Student: What surface does this binder cover?

Tutor: Mostly β-strands, with some adjoining loops, on a Bacillaceae protein containing a Phage-Barnase-EndoU-ColicinE5/D-RelE like nuclease 2 domain. All structures and binding effects here are computed, not measured.

Student: The target reads: MKNNTFAIFNGKEYSAGIKADGRIILRSQDPKDELNGFIEKSFNNKKIYVKYVSRNGIQEMYHKTIKAHYKGYVFEVVYQKDNIISIVTIVGDYKKWENIGMSTIDKGIYQKWVKKDDVLIDIDKEKIL

The starting minibinder, which contacts it through two helices, reads: GVEDLKMAAFVTQIRFNEAQDRLLKEGGEEAAKEQREATKDYVRRMLLLDKLIAEAKEAERANQ

Structure prediction before any mutation:
């Protein structure tokens, strides 16, 4: 899964996008960011915090892809906390994925929870600008 | 538009993270089902977003 865009603003990484008018939107789930000029918004019954900044206010902006190398294959990382990582794939042979212990969570979507020590994490950042 | 889809994906990721934290904290079949549903929703939204962005880029290229 691609098109995960982030920006570094005041030393902190935020989910980010570029508006049609050229401003950068920063998105946060941390209510403490209101102290830094983020405005609370409700979207789909979830409180989020947003800030519009000029391009000149952004330290870095990039597409980020986090992958895990597991048992000789490469998967997308969709969750990581402590020593637990969730890896997912939507491509490939279901027999192969079942043989390495992945669960089918929907037709064509395979997931497994793995320990951090069982994978090699590869983070790719493609800078924008 | 594409930015609305990106906002929806961001919110879906929050719900997924919360469902996963609940599963790790509480366990049980109900929490596990919620986590699986949240994961499916997240993956489906990211696939839709990838498709729509690819289509928008193709339309831009066709106009050049």
């Amino acid at each position: 899964m691609k098109n995960n865009t982030f920006a570094i603003f005041n030393g902190k990484e935020y989910s980010a996008g570029i508006k049609a008018d050229g401003r950068i939107i920063l998105r946060s789930q941390d209510p403490k960011d209101e102290l830094n000029g983020f405005i609370e918004k409700s979207f789909n019954n979830k409180k989020i915090y947003v800030k519009y900044v000029s391009r000149n206010g952004i330290q870095e902006m990039y597409h980020k892809t986090i992958k895990a190398h597991y048992k000789g294959y490469v998967f997308e990382v969709v969750y990581q906390k402590d020593n637990i990582i969730s890896i997912v794939t939507i491509v490939g042979d279901y027999k192969k994925w079942e043989n390495i212990g992945m669960s089918t969570i929907d037709k064509g979507i395979y997931q497994k929870w793995v320990k951090k020590d069982d994978v090699l994490i590869d983070i790719d950042k493609e800078k924008i600008l | 538009g594409v930015e609305d889809l990106k906002m929806a994906a961001f919110v879906t990721q929050i719900r997924f993270n919360e469902a996963q934290d609940r599963l790790l904290k509480e366990g049980g079949e109900e929490a596990a089902k919620e986590q699986r549903e949240a994961t499916k929703d997240y993956v489906r939204r990211m696939l839709l977003l990838d498709k729509l962005i690819a289509e928008a880029k193709e339309a831009e290229r066709a106009n050049q």

The first design combines Met7Trp and Met46His. The binder's Met7 lies against the target's Arg27, Phe43 and Ile48, and Met46 against target Met1. Does it gain or lose affinity?

Tutor: It loses predicted affinity, so the start remains our reference, the best design so far. No reliable pose emerges, and neither edit can be singled out.

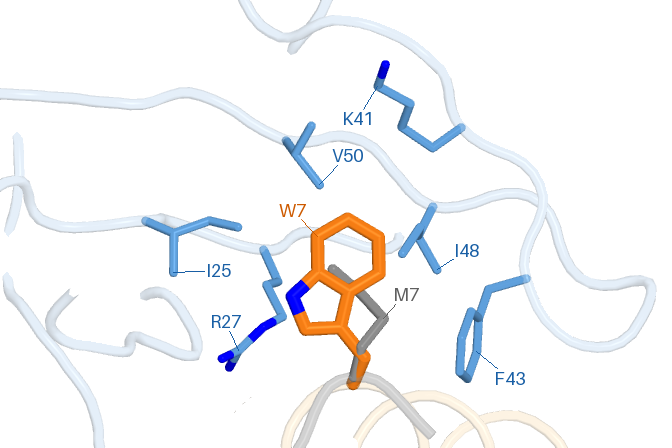
Met7Trp near target Arg27, Phe43 and Ile48, with the old side chain gray, the new orange and target residues blue. Here and below, any dashes link polar atoms that lie close in one sampled model; some don't hold up in repeat predictions, and the text doesn't count them.

Student: Leu47 touches target Ile90. What's the outcome of Leu47Phe?

Tutor: No meaningful predicted shift, so leucine stays. The ring adds target Met1 and Glu76, but other contacts along the second helix drop away.

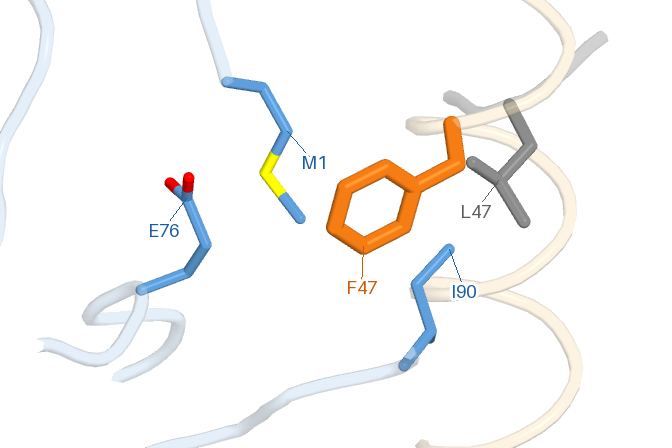
Leu47Phe beside target Met1, Glu76 and Ile90.

Student: Thr39 rests on target Ile105, and Arg44 forms a salt bridge with target Asp106. Does Thr39Val with Arg44Glu hurt?

Tutor: No, it's predicted to help, and both edits enter the reference. Val39 keeps the Ile105 contact, plausibly matching that nonpolar neighbor better. Glu44 puts like charge near Asp106, which now pairs with binder Lys40. Their separate contributions are unknown.

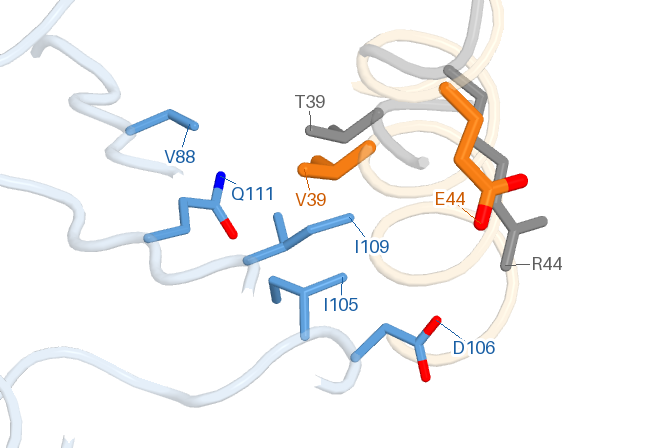
Thr39Val and Arg44Glu near target Ile105, Asp106 and Ile109.

Student: Glu3 touches target Lys19 and pairs with Arg27, beside Met7's patch. How's binding affected by Glu3His with Met7Trp?

Tutor: Very negatively in the prediction, and both are dropped. There's no dependable pose to inspect. Both designs containing Trp7 fare worse, hinting at excess bulk, but neither isolates it.

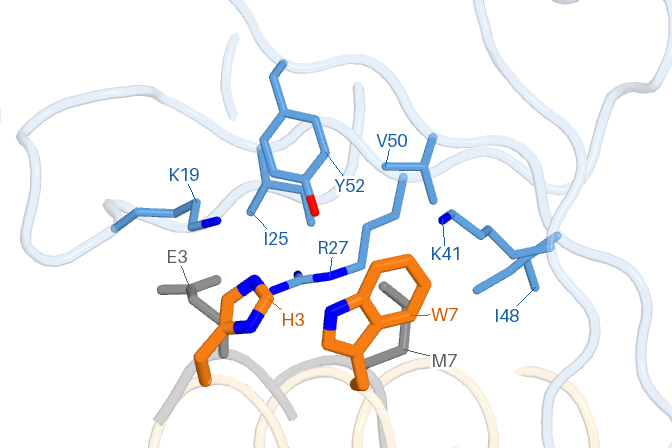
Glu3His and Met7Trp near target Lys19, Arg27 and Ile48.

Student: Gln20 sits against target Tyr79 and Trp113. How does Gln20Ile bind?

Tutor: More tightly, as modelled, and it becomes the reference. Isoleucine touches the same two rings, and a hydrophobic side chain probably suits them better than a polar amide. The gain comes despite losing the salt bridge from binder Lys40.

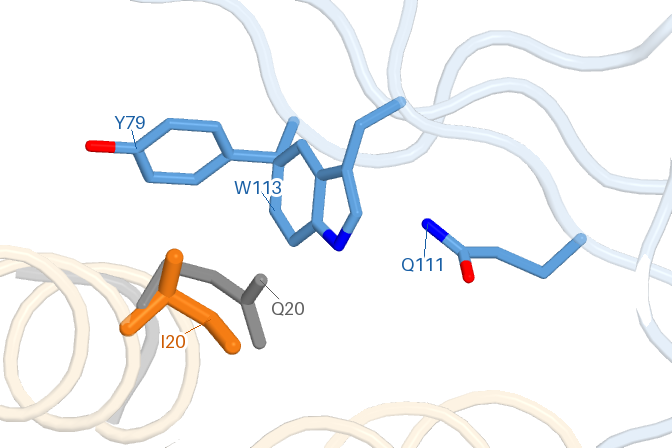
Gln20Ile beside target Tyr79, Gln111 and Trp113.

Student: Met7 still lies on its patch, and Glu18 pairs with target Lys46. Does Met7Ser with Glu18Trp gain or lose affinity?

Tutor: It loses a great deal of predicted affinity, so the reference stands. The pose is uncertain. Serine offers little nonpolar surface and tryptophan cannot form a salt bridge, so either could contribute.

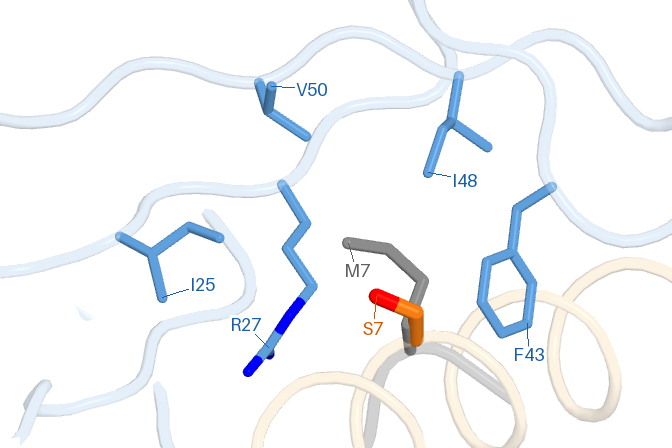
Met7Ser, with the variant laid onto the earlier design's pose, near target Arg27, Phe43 and Ile48.

Student: Lys6 only grazes target Arg27. What comes of Lys6Glu?

Tutor: A predicted improvement, which is carried forward. Glu6 forms a salt bridge with Arg27, so replacing like charge with opposite charge likely helps. Nearby, binder Glu3 gains a hydrogen bond to target Tyr52, and Met7 reaches target Val50.

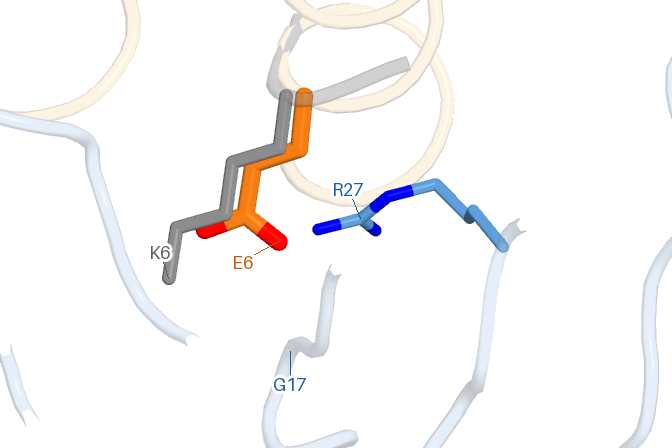
Lys6Glu beside target Gly17 and Arg27.

Student: Glu44 remains close to target Asp106. Does Glu44His hurt?

Tutor: No, it's essentially neutral in the model, and Glu44 stays. Histidine hydrogen-bonds to Asp106 and touches target Ile109. That looks more comfortable yet brings no gain, suggesting this position matters little.

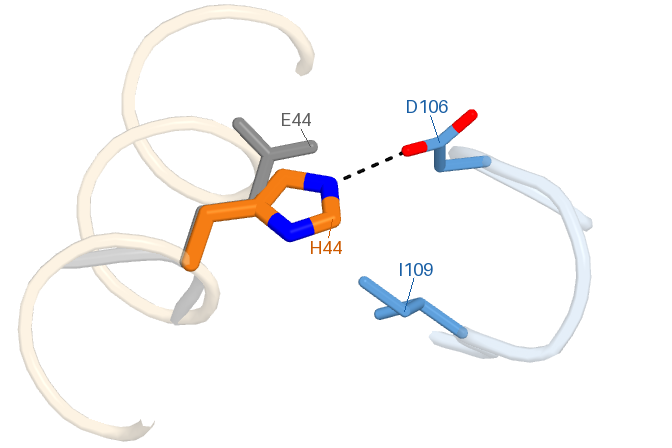
Glu44His beside target Asp106 and Ile109.

Student: Leu24 leans on target Tyr79. How's binding affected by Leu24Phe?

Tutor: Hardly at all, by prediction, so leucine remains. The ring also reaches target Ile84 and Trp113, while binder Gln35 loses its hydrogen bond to Trp113, perhaps an even trade.

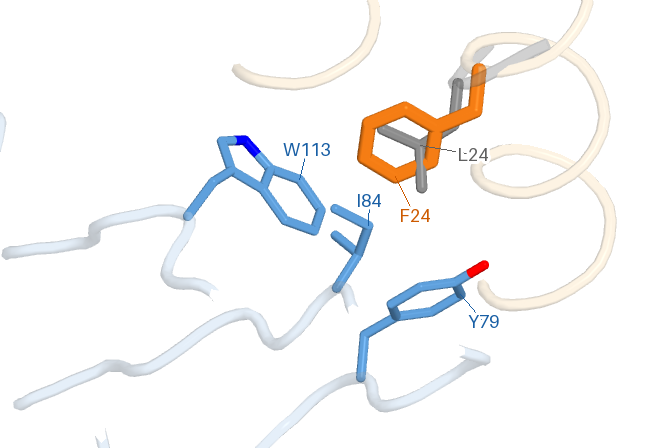
Leu24Phe beside target Tyr79, Ile84 and Trp113.

Student: Glu3 now pairs with target Lys19 and contacts Ile25 and Tyr52, while Val43 touches target Ile109. How does Glu3Val with Val43Phe bind?

Tutor: Far more weakly than the reference, as computed, so neither is kept. Phe43 touches more of the target, including Val78 and Val88, but binder Arg36 and Val39 lose target Ile105. Val3 gives up the salt bridge and the Tyr52 hydrogen bond. Lost polar contacts, crowding by the ring, or both could be responsible.

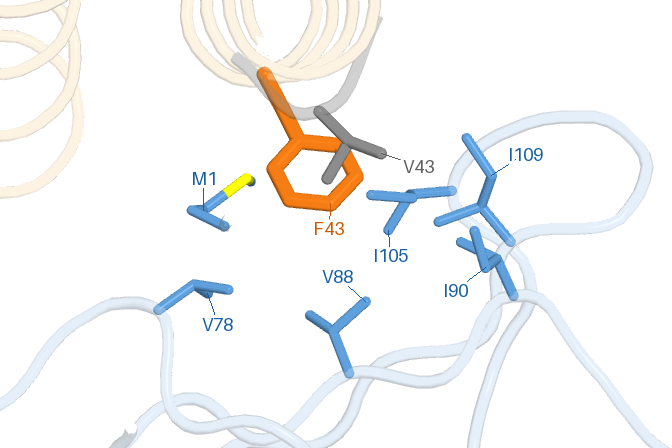
Val43Phe among target Met1, Val78, Val88, Ile105 and Ile109.

Student: Ala8 rests on target Phe43. Does Ala8Ser gain or lose affinity?

Tutor: Neither; predicted affinity is conserved, and alanine stays. Serine just brushes target Phe43 and Asn44, so this contact probably contributes little.

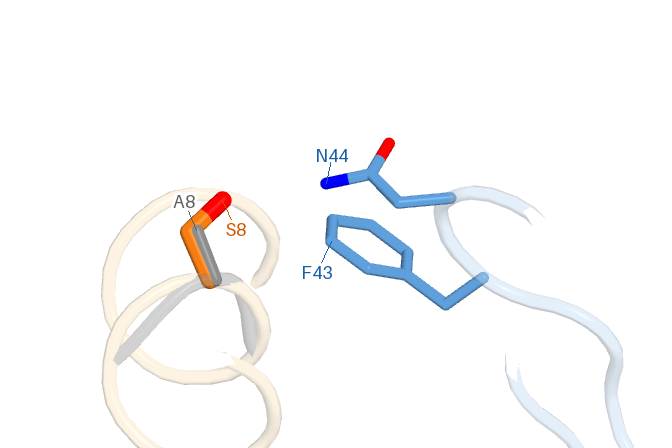
Ala8Ser beside target Phe43 and Asn44.

Student: Phe10 covers target Ser15, Arg27, Ser28 and Ile48. What's the outcome of Phe10Tyr?

Tutor: No real shift is predicted, and the reference holds. Tyrosine keeps those contacts and hydrogen-bonds to the target backbone at Ser28 and Gln29. Those bonds may only repay the cost of displacing water.

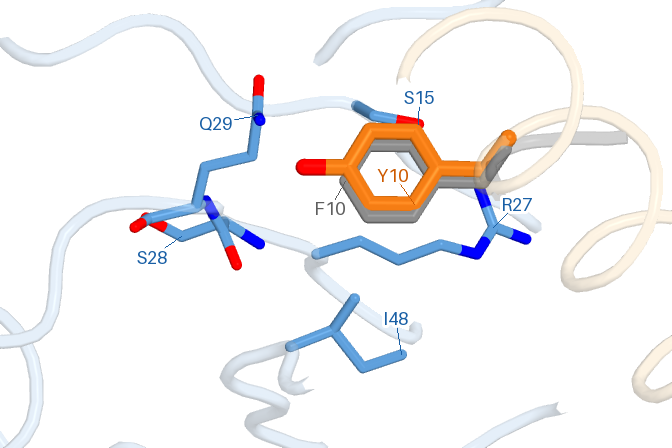
Phe10Tyr near target Arg27, Ser28 and Gln29.

Student: Ile53 touches target Asn3. Does Ile53His hurt?

Tutor: Yes, predicted binding suffers badly, so isoleucine stays. Histidine lies against target His63 instead, and distant binder Glu3 loses target Tyr52. The binder may have shifted, but the contacts don't explain so large a loss.

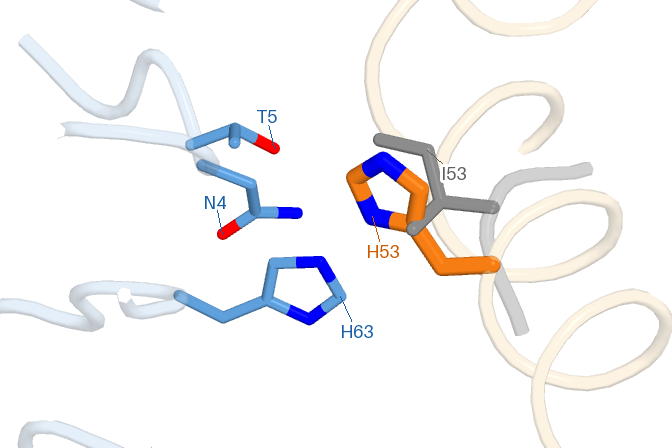
Ile53His, with the old binder laid onto the new pose, near target Asn4, Thr5 and His63.

Student: Met7 contacts target Arg27, Phe43, Ile48 and Val50, and Ile20 contacts target Tyr79 and Trp113. How's binding affected by Met7Leu with Ile20Met?

Tutor: It isn't, really, in the model, so neither is adopted. Leu7 trades target Ile48 and Val50 for Lys41, and Met20 keeps both rings. Each site seems to accept another medium-sized hydrophobic residue, though opposing effects could cancel.

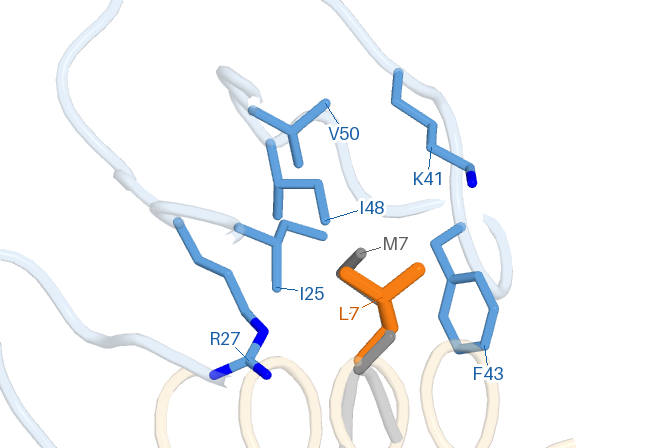
Met7Leu near target Arg27, Lys41 and Phe43.

Student: Back to Phe10, on the target patch around Ser28: how does Phe10Trp bind?

Tutor: About as the reference does, by prediction, so phenylalanine remains. Tryptophan keeps the patch and adds target Gln29. All three aromatics fare alike, suggesting that their shared packing is what counts.

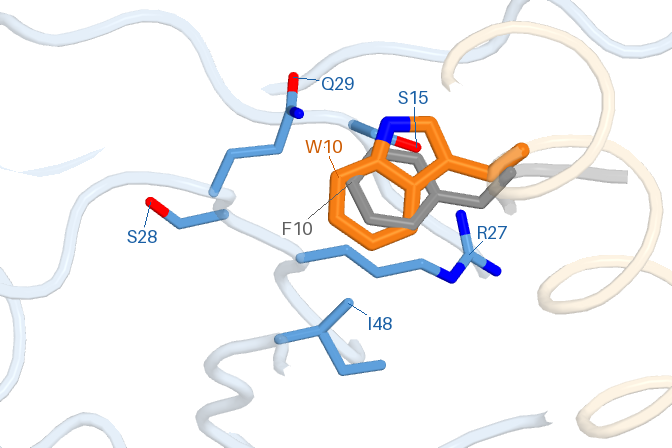
Phe10Trp near target Ser15, Arg27, Gln29 and Ile48.

Student: And at Ala8, against target Phe43, does Ala8Gly gain or lose affinity?

Tutor: Neither is expected, and alanine is retained. Glycine scarcely reaches Phe43, while binder Asp4 now touches it. As with serine, close packing here appears dispensable.

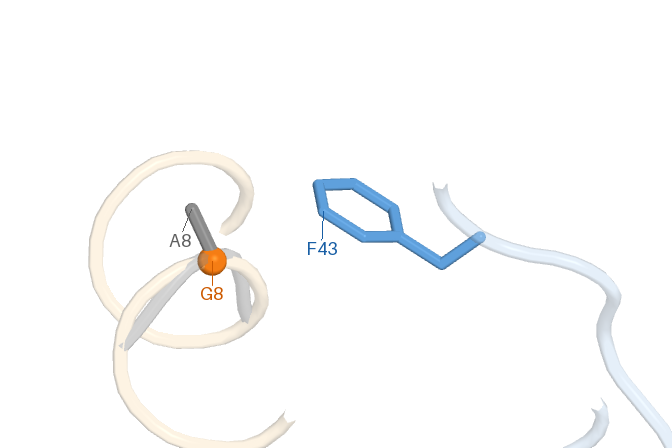
Ala8Gly beside target Phe43.

Student: Which design ranks best overall?

Tutor: The one carrying Lys6Glu, Gln20Ile, Thr39Val and Arg44Glu. Its predicted binding is far better than the start's, and its interface is modelled with confidence. It reads: GVEDLEMAAFVTQIRFNEAIDRLLKEGGEEAAKEQREAVKDYVERMLLLDKLIAEAKEAERANQ

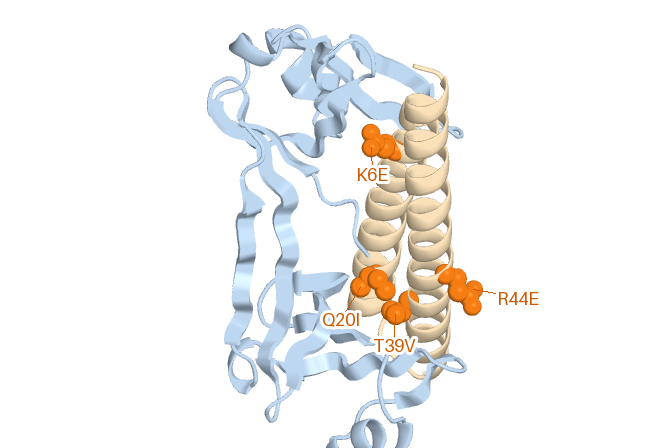
The final complex, with the target pale blue, the binder pale orange and side chains that differ from the start as orange spheres.

Student: So what does this target want from a binder?

Tutor: On the first helix, the predictions favor glutamate at 6, facing target Arg27, and a hydrophobic residue at 20, against target Tyr79 and Trp113. Single edits support both. They also favor keeping a medium-sized nonpolar side chain at 7 and an aromatic at 10. The best design retains Glu3 and Glu18 opposite target Lys19 and Lys46, though neither is tested alone.

On the second helix, they favor Val39 against target Ile105, in combination with Glu44, and keeping Val43 and Ile53. Positions 8 and 44 look tolerant, and phenylalanine at 24 or 47 adds contacts without predicted benefit.

They argue against histidine at 53 and, on the weaker evidence of paired edits, against tryptophan or serine at 7, phenylalanine at 43, and giving up the acids at 3 and 18.